# Mutations in a minibinder against Helicobacter virulence-associated protein 2

The target is virulence-associated protein 2 from Helicobacter.

Target sequence: MKNRKALNFDLSTNELKKHFNSTAEAYSQIKIFMIENGFEHRQYSGYISKEPMNEREITKLVRKLNKQLSWLSTCVLNFDVTDIGEQHDLTHLLTGKKSKIAEFEISNESNEAKKTELIRKHR

Starting binder sequence: NPEEEQDASDRRLGRQMLAVLAKQLKKGGDPAYLFSELLDFVSHFKNPEIAREVIEEFLRLVAAQ

Here is the predicted structure of the unmutated complex.
């Protein structure tokens, strides 16, 4: 079974300065790798795969990353991979009878809670 | 000269990013998304002229599609 993968990582600024005059260069190299390999940038320092990936594919990618960026293993504090859960099409809940009143009330209170929970589960 | 070394690094990174973005454009990647990522990428450059050169080259790549 394949899910889209979300990557998040933290790097040691102290270790990065041993390799780079500017630590921004490290994040630039990572971005180049990620975009080249089918990931798109998310908020903060996270990346998400454009397509679903199985465990073999993500493991191979991480090994490729480690090989291409020789400095990474000494600078990484953590590197997390998370499955983006099963996606459910809920469009029918929003586009049904064209109820403008229900749409307004949903956005004011309960829909914010539901959207937050839905976003955590899908995207 | 540290400033010249930083400019050389920024130019090298800019060329690498442009090569990747060119491949993504050929695969049908969204130019607006790729442009937004380029802008974020060059925002850390110390020399704004280098950032401008990279942006202009990307726009040429988009126009050539």
């Amino acid at each position: 079974m394949k899910n889209r993968k979300a990557l998040n990582f933290d790097l040691s600024t102290n270790e990065l300065k041993k390799h780079f005059n500017s630590t921004a260069e490290a994040y630039s190299q990572i971005k180049i790798f990620m975009i080249e390999n089918g990931f798109e940038h998310r908020q903060y320092s996270g990346y998400i795969s454009k397509e679903p990936m199985n465990e073999r594919e993500i493991t191979k990618l991480v090994r490729k990353l480690n090989k291409q960026l020789s400095w990474l293993s000494t600078c990484v504090l953590n590197f997390d991979v998370t499955d983006i859960g099963e996606q459910h099409d809920l469009t029918h809940l929003l586009t049904g009878k064209k109820s403008k009143i229900a749409e307004f009330e949903i956005s004011n209170e309960s829909n914010e809670a539901k959207k937050t929970e839905l976003i955590r589960k899908h995207r | 000269n540290p400033e010249e070394e930083q400019d050389a690094s920024d130019r090298r990174l800019g060329r690498q990013m442009l090569a990747v973005l060119a491949k993504q454009l050929k695969k049908g990647g969204d130019p607006a998304y790729l442009f937004s990522e380029l802008l974020d990428f060059v925002s850390h450059f110390k020399n704004p002229e280098i950032a401008r050169e990279v942006i202009e080259e990307f726009l040429r790549l988009v126009a050539a599609q």

All structures and binding outcomes described here are computational predictions, not measurements.

## V20D

When V20D is put into the binder, predicted affinity for the target falls sharply. Val20, in the binder's first helix, rests against target Ile35 and Glu36, whereas the variant cannot be placed reliably on the target. Aspartate probably fails to cover the nonpolar isoleucine and is repelled by the glutamate. The starting design remains the template, the best design so far, on which each new variant is built.

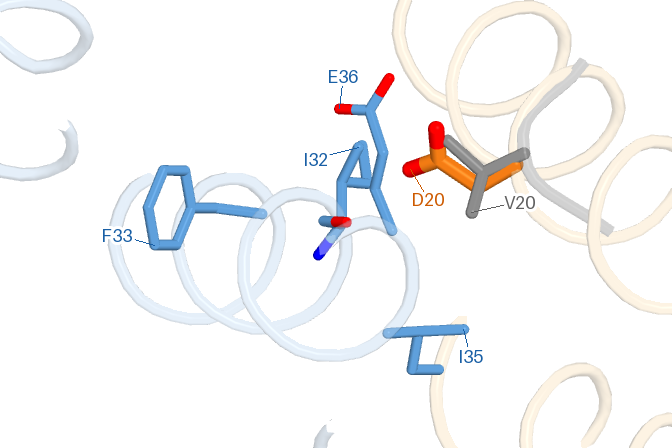
V20D laid onto the template's pose near target Ile32, Phe33, Ile35 and Glu36, with the old side chain gray, the new one orange and target residues blue. Dashes in these pictures mark polar contacts in a single prediction; the discussion ignores those that don't recur across predictions.

## M17E/F41N

In comparison to the template, the binder carrying M17E/F41N shows a large loss of predicted affinity. Binder Met17, in the first helix, lies against target Lys31, Ile32 and Ile35, while Phe41, in the second, covers target Ser28, Lys31 and Ile32. With both made polar, no credible complex emerges. Loss of hydrophobic packing is a likely cause, although the effects of the two mutations cannot be separated.

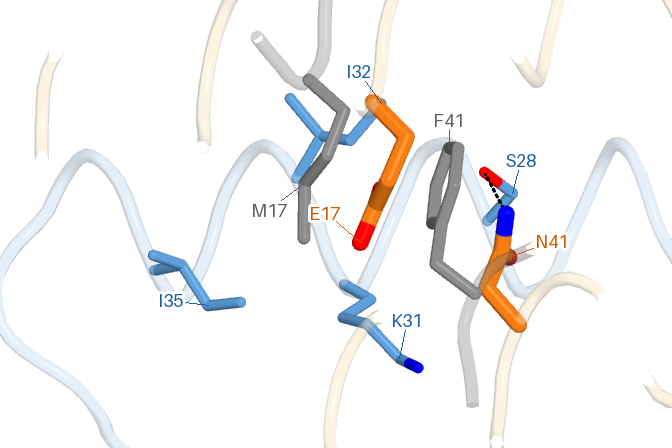
M17E/F41N with target Ser28, Lys31, Ile32 and Ile35.

## E37K

E37K appears to impair modelled binding. Glu37, in the binder's second helix, forms a salt bridge with target Lys31 and leans on Ile35, but lysine finds no lasting partner, plausibly because Lys31 repels it. Other contacts shift as well: binder Tyr33, for example, trades its hydrogen bond to the backbone of target His41 for one to Glu40.

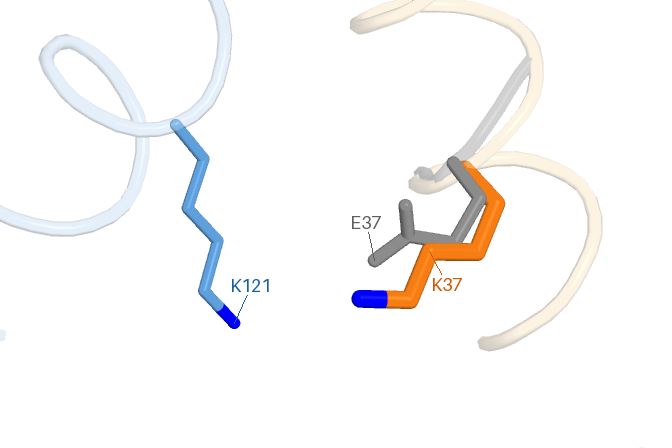
E37K with target Lys121, the old binder laid onto the new pose.

## L39R

The prediction for L39R, in summary, is an improvement. Neither leucine nor arginine at this second-helix position touches the target consistently, so the contacts do not explain the gain. L39R is carried forward into the template.

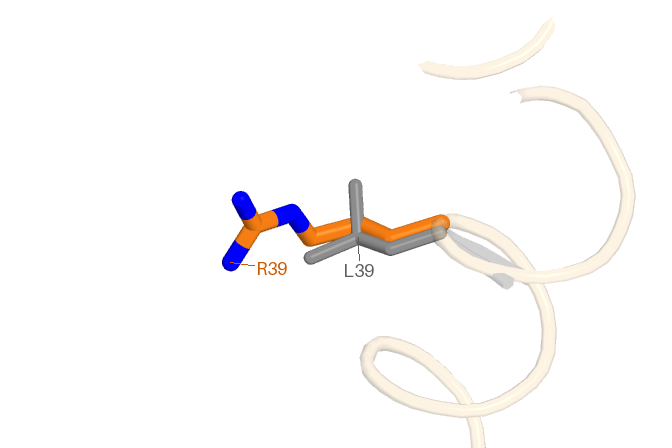
L39R, with no target residue close enough to be drawn.

## Q16E/F41T

Introduced into the binder, Q16E/F41T gives a predicted affinity that is improved. Position 16, in the first helix, only grazes target Ile32 before and after. At position 41, aromatic packing against target Ser28, Lys31 and Ile32 gives way to a hydrogen bond from threonine to Lys31. Binder Gln24 also gains packing against target Ile35, and binder Glu37 a hydrogen bond to target His41. The smaller side chain may let the helices settle more closely, but this variant alone cannot assign the credit. Both mutations join the template.

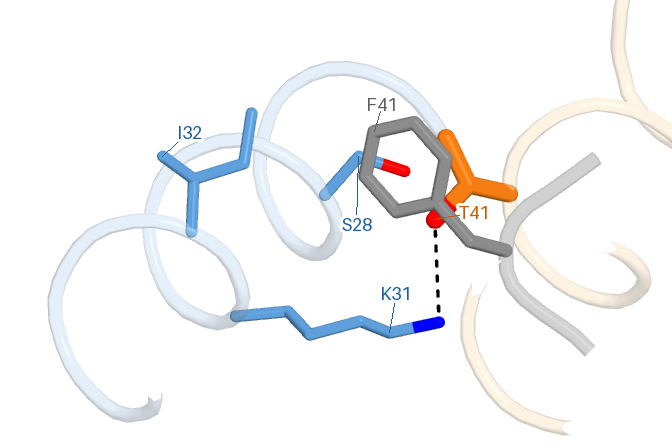
F41T with target Ser28, Lys31 and Ile32.

## E37L

Per the model, binding after E37L moves far downward relative to the template. Binder Glu37 now nestles against target Lys31, Ile35 and His41, with a salt bridge and a backbone hydrogen bond to Lys31 and a hydrogen bond to His41. The leucine variant has no dependable bound arrangement, which suggests that nonpolar bulk cannot replace the carboxylate.

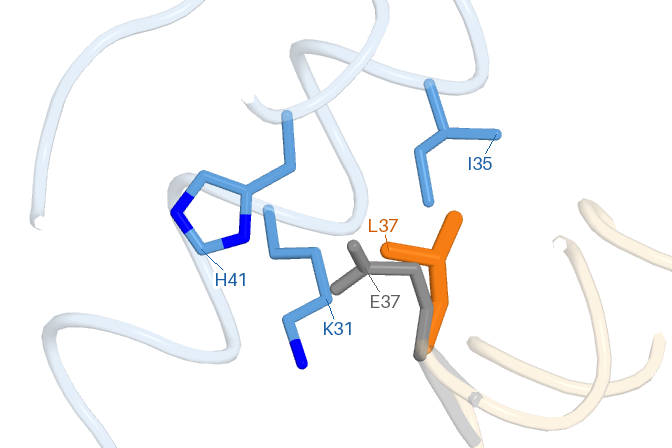
E37L laid onto the template's pose, with target Lys31, Ile35 and His41.

## E37V

When E37V is placed in the binder, computed affinity falls steeply. Again the model cannot settle on a complex. Valine is short, uncharged and less suited to a helix, and the missing polar bonds to target Lys31 and His41 are the likely problem it shares with leucine.

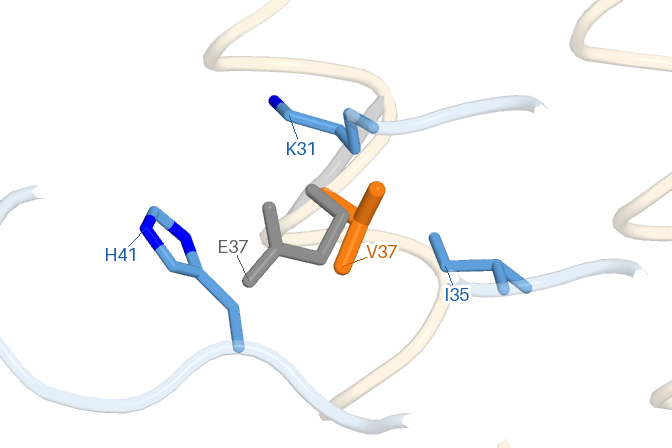
E37V laid onto the template's pose, with target Lys31, Ile35 and His41.

## L13Q/Q24D

Compared with the template, the binder carrying L13Q/Q24D shows a loss of predicted affinity. Both positions lie in the first helix. Leu13 sits against target Ser28, whereas glutamine lies against Glu25. Binder Gln24 touches target Ile35 and hydrogen-bonds to its backbone and to Lys50, while aspartate makes only a salt bridge to Lys50. Being shorter and unable to donate a side-chain hydrogen bond, aspartate may give up more than it gains, though either mutation could be responsible.

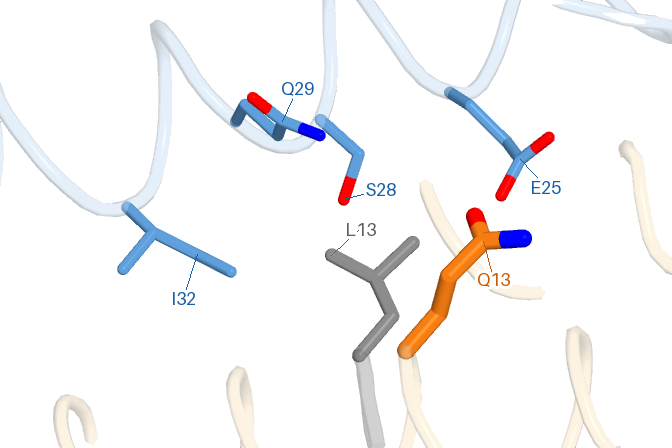
L13Q with target Glu25, Ser28, Gln29 and Ile32.

## S9V

S9V appears to improve predicted binding. Ser9, in the binder's first helix, hydrogen-bonds to target Glu25, and valine packs against that residue instead. Farther away, binder Asp30 gains packing against target Lys114. Valine may suit the nonpolar stem of the glutamate, and a surface hydrogen bond that competes with water may cost little to lose. S9V enters the template.

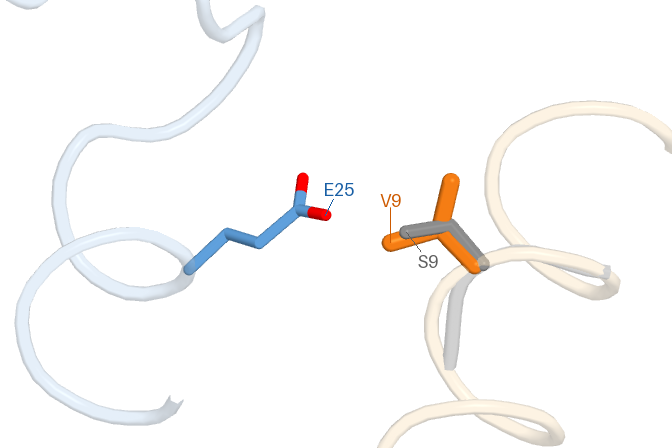
S9V with target Glu25, the old binder laid onto the new pose.

## R11E/E37Q

In summary, R11E/E37Q is a large predicted setback. Position 11, in the first helix, has no regular target partner in either form. Binder Gln37 still touches target Ile35 and His41 and hydrogen-bonds to Lys31, but lacks the salt bridge and the hydrogen bond to His41. Binder Met17 gains packing against target Ile35, while binder Gly28, Asp30 and Pro31, in and beside the loop after the first helix, lose contacts with target Asn111 and Lys114. The lost charge at position 37 is a plausible cause, though it is not isolated here.

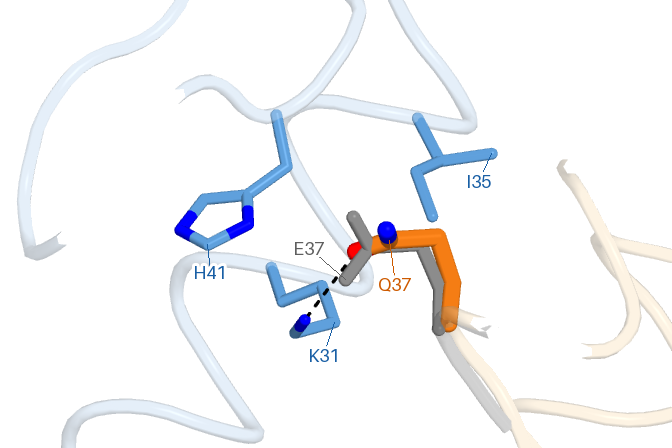
E37Q, from R11E/E37Q, with target Lys31, Ile35 and His41.

## E37Q

Introduced alone, E37Q gives a modelled affinity that is severely compromised. Glutamine hydrogen-bonds to target Lys31 and touches Ile35, but the salt bridge and the contacts with target His41 vanish, as does the bond from binder Thr41 to Lys31. This mutation is therefore enough for a large loss without R11E. Since glutamine nearly matches glutamate in size, the negative charge seems to be what matters.

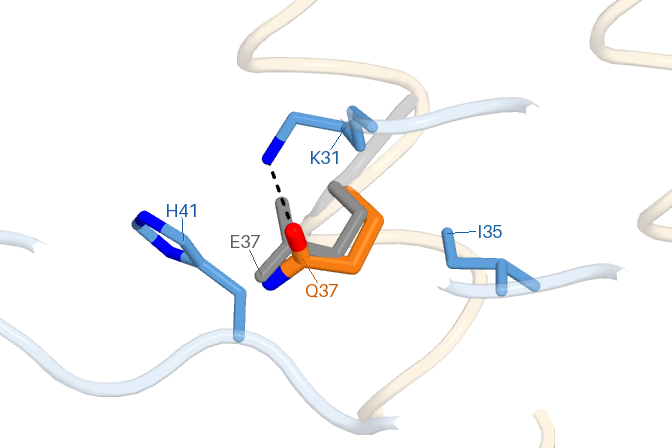
E37Q with target Lys31, Ile35 and His41.

## S36R

Per the model, binding after S36R moves neither appreciably up nor down. Neither residue at this second-helix position engages the target steadily. Binder Gly28 loses its backbone hydrogen bond to target Asn111, and binder Asp30 its packing and salt bridge with target Lys114, so these loop contacts seem dispensable. The template keeps Ser36.

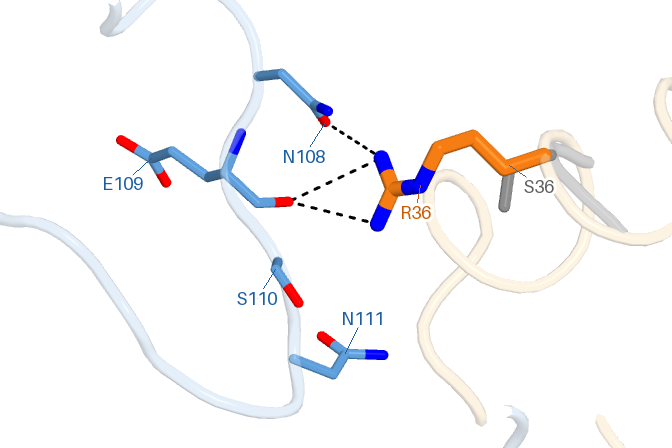
S36R with target Asn108, Glu109, Ser110 and Asn111.

## L21R/L59A

When L21R/L59A goes into the binder, expected affinity drops greatly. Leu21, in the first helix, rests on target Ile35, and Leu59, in the third, on target Leu118 and His122. The variant yields no trustworthy placement. A charge beside Ile35 and a shortened side chain beside Leu118 could each disrupt hydrophobic packing, and their shares are unknown.

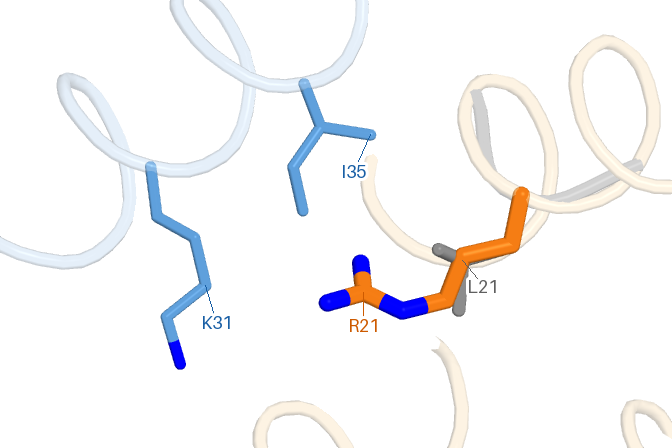
L21R laid onto the template's pose, with target Lys31 and Ile35.

## D10E

Relative to the template, the binder carrying D10E shows essentially no change in predicted affinity. This first-helix position keeps its charge and makes no persistent target contact with either side chain, which fits the result. The mutation is not retained.

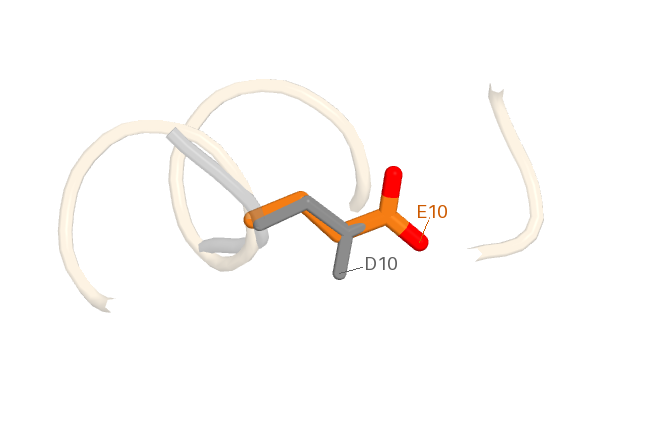
D10E, with no target residue near enough to be drawn.

## Q6H

Q6H appears to impair computed binding. Gln6, early in the binder's first helix, hydrogen-bonds to target Asn21, which histidine merely brushes. The rigid ring may be unable to reproduce the geometry of the flexible amide. Contacts around the binder's loop with target Asn111 and Lys114 are also lost, but similar losses are tolerated with S36R.

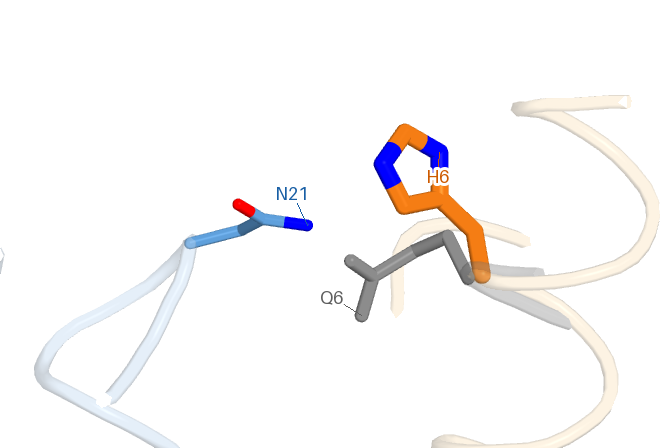
Q6H with target Asn21.

## D30W

For D30W, the predicted result is a major setback. Asp30, in the binder's loop, lies against target Lys114 and forms a salt bridge with it. Tryptophan instead meets target Phe104 and Glu105, and binder Gly28 and Pro31 let go of target Asn111. Because S36R loses the same salt bridge without evident cost, the bulky ring may be more to blame than the missing charge.

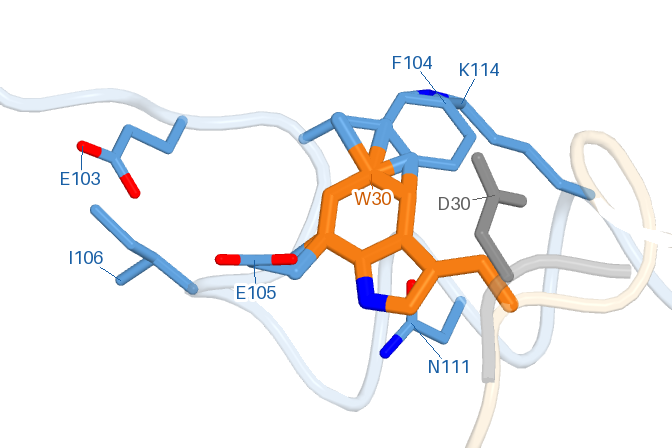
D30W with target Glu103, Phe104, Glu105, Ile106, Asn111 and Lys114.

## S36R/T41F

Introduced into the binder, S36R/T41F gives a predicted affinity that is compromised. Arg36 again has no stable partner, and some loop contacts lapse. Restored Phe41 covers target Ser28, Lys31 and Ile32 but lacks threonine's hydrogen bond to Lys31. As S36R alone is about neutral, the loss points to T41F, suggesting that a small hydrogen-bonding side chain suits this site better than an aromatic one.

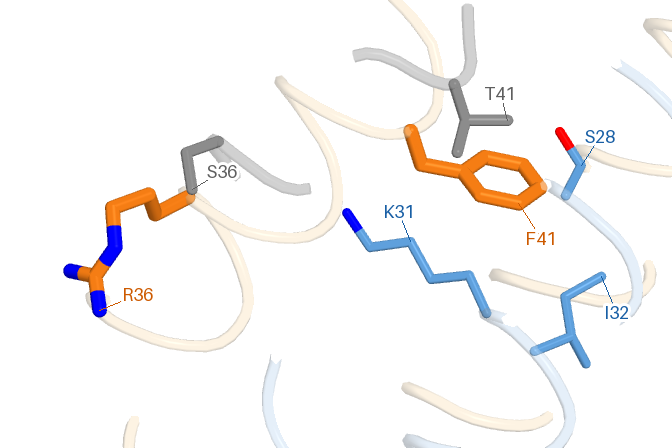
S36R/T41F with target Ser28, Lys31 and Ile32.

## D10E/E37Q

According to the model, binding after D10E/E37Q moves sharply downward. Binder Glu10 has no steady hold on the target. Gln37 touches target Ile35 and His41 and hydrogen-bonds to Lys31, but forms no salt bridge, and binder Thr41 loses its bond to that lysine. The single variants implicate E37Q, and D10E offers no rescue.

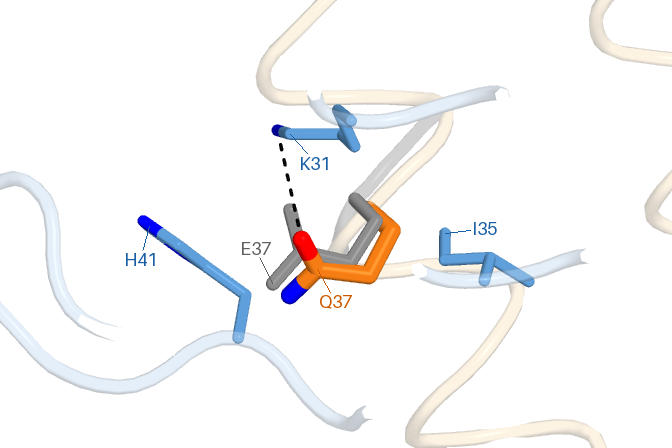
E37Q, from D10E/E37Q, with target Lys31, Ile35 and His41.

## E16M

E16M appears to have little or no effect on predicted binding. Methionine in the binder's first helix packs against target Ile32, which glutamate hardly reaches, while contacts around the loop with target Asn111 and Lys114 are lost. The added hydrophobic contact brings no net benefit, and the template keeps Glu16.

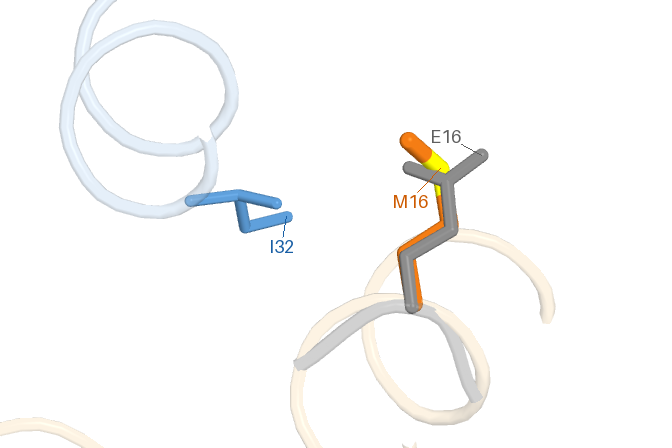
E16M with target Ile32.

## S9V/Q16E/L39R/F41T

The best design overall carries S9V/Q16E/L39R/F41T. It is predicted to bind far better than the starting design, and its interface is modelled with confidence.

Final binder sequence: NPEEEQDAVDRRLGREMLAVLAKQLKKGGDPAYLFSELRDTVSHFKNPEIAREVIEEFLRLVAAQ

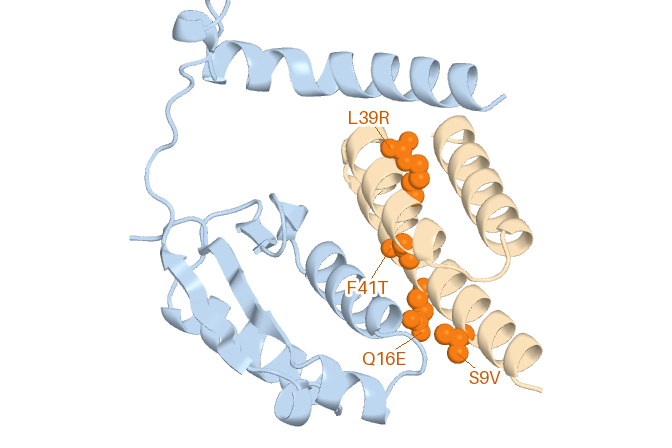
The final complex, with the target pale blue, the binder pale orange and the side chains of S9V/Q16E/L39R/F41T as orange spheres.

Most clearly, the predictions favor glutamate at binder position 37, where it bonds to target Lys31 and His41 and lies against Ile35. Nearby, they prefer threonine to phenylalanine at binder position 41, apparently as another polar partner for Lys31. They also favor keeping hydrophobic side chains over target Ile32 and Ile35, supplied by binder Met17, Val20 and Leu21, and over target Leu118 and His122, where binder Leu59 sits. Of these hydrophobic positions, only Val20 is tested alone.

Toward the edges, the predictions favor valine over serine at binder position 9, against target Glu25, and glutamine at position 6, bonded to target Asn21. Binder Leu13 and Gln24 are supported only as a pair, and Arg39 is preferred for reasons the contacts do not reveal. Binder positions 10, 16 and 36 tolerate the substitutions tried. The predictions argue against neutralizing or reversing the charge of Glu37, placing charges on the binder's hydrophobic face, and putting a bulky aromatic residue at loop position 30.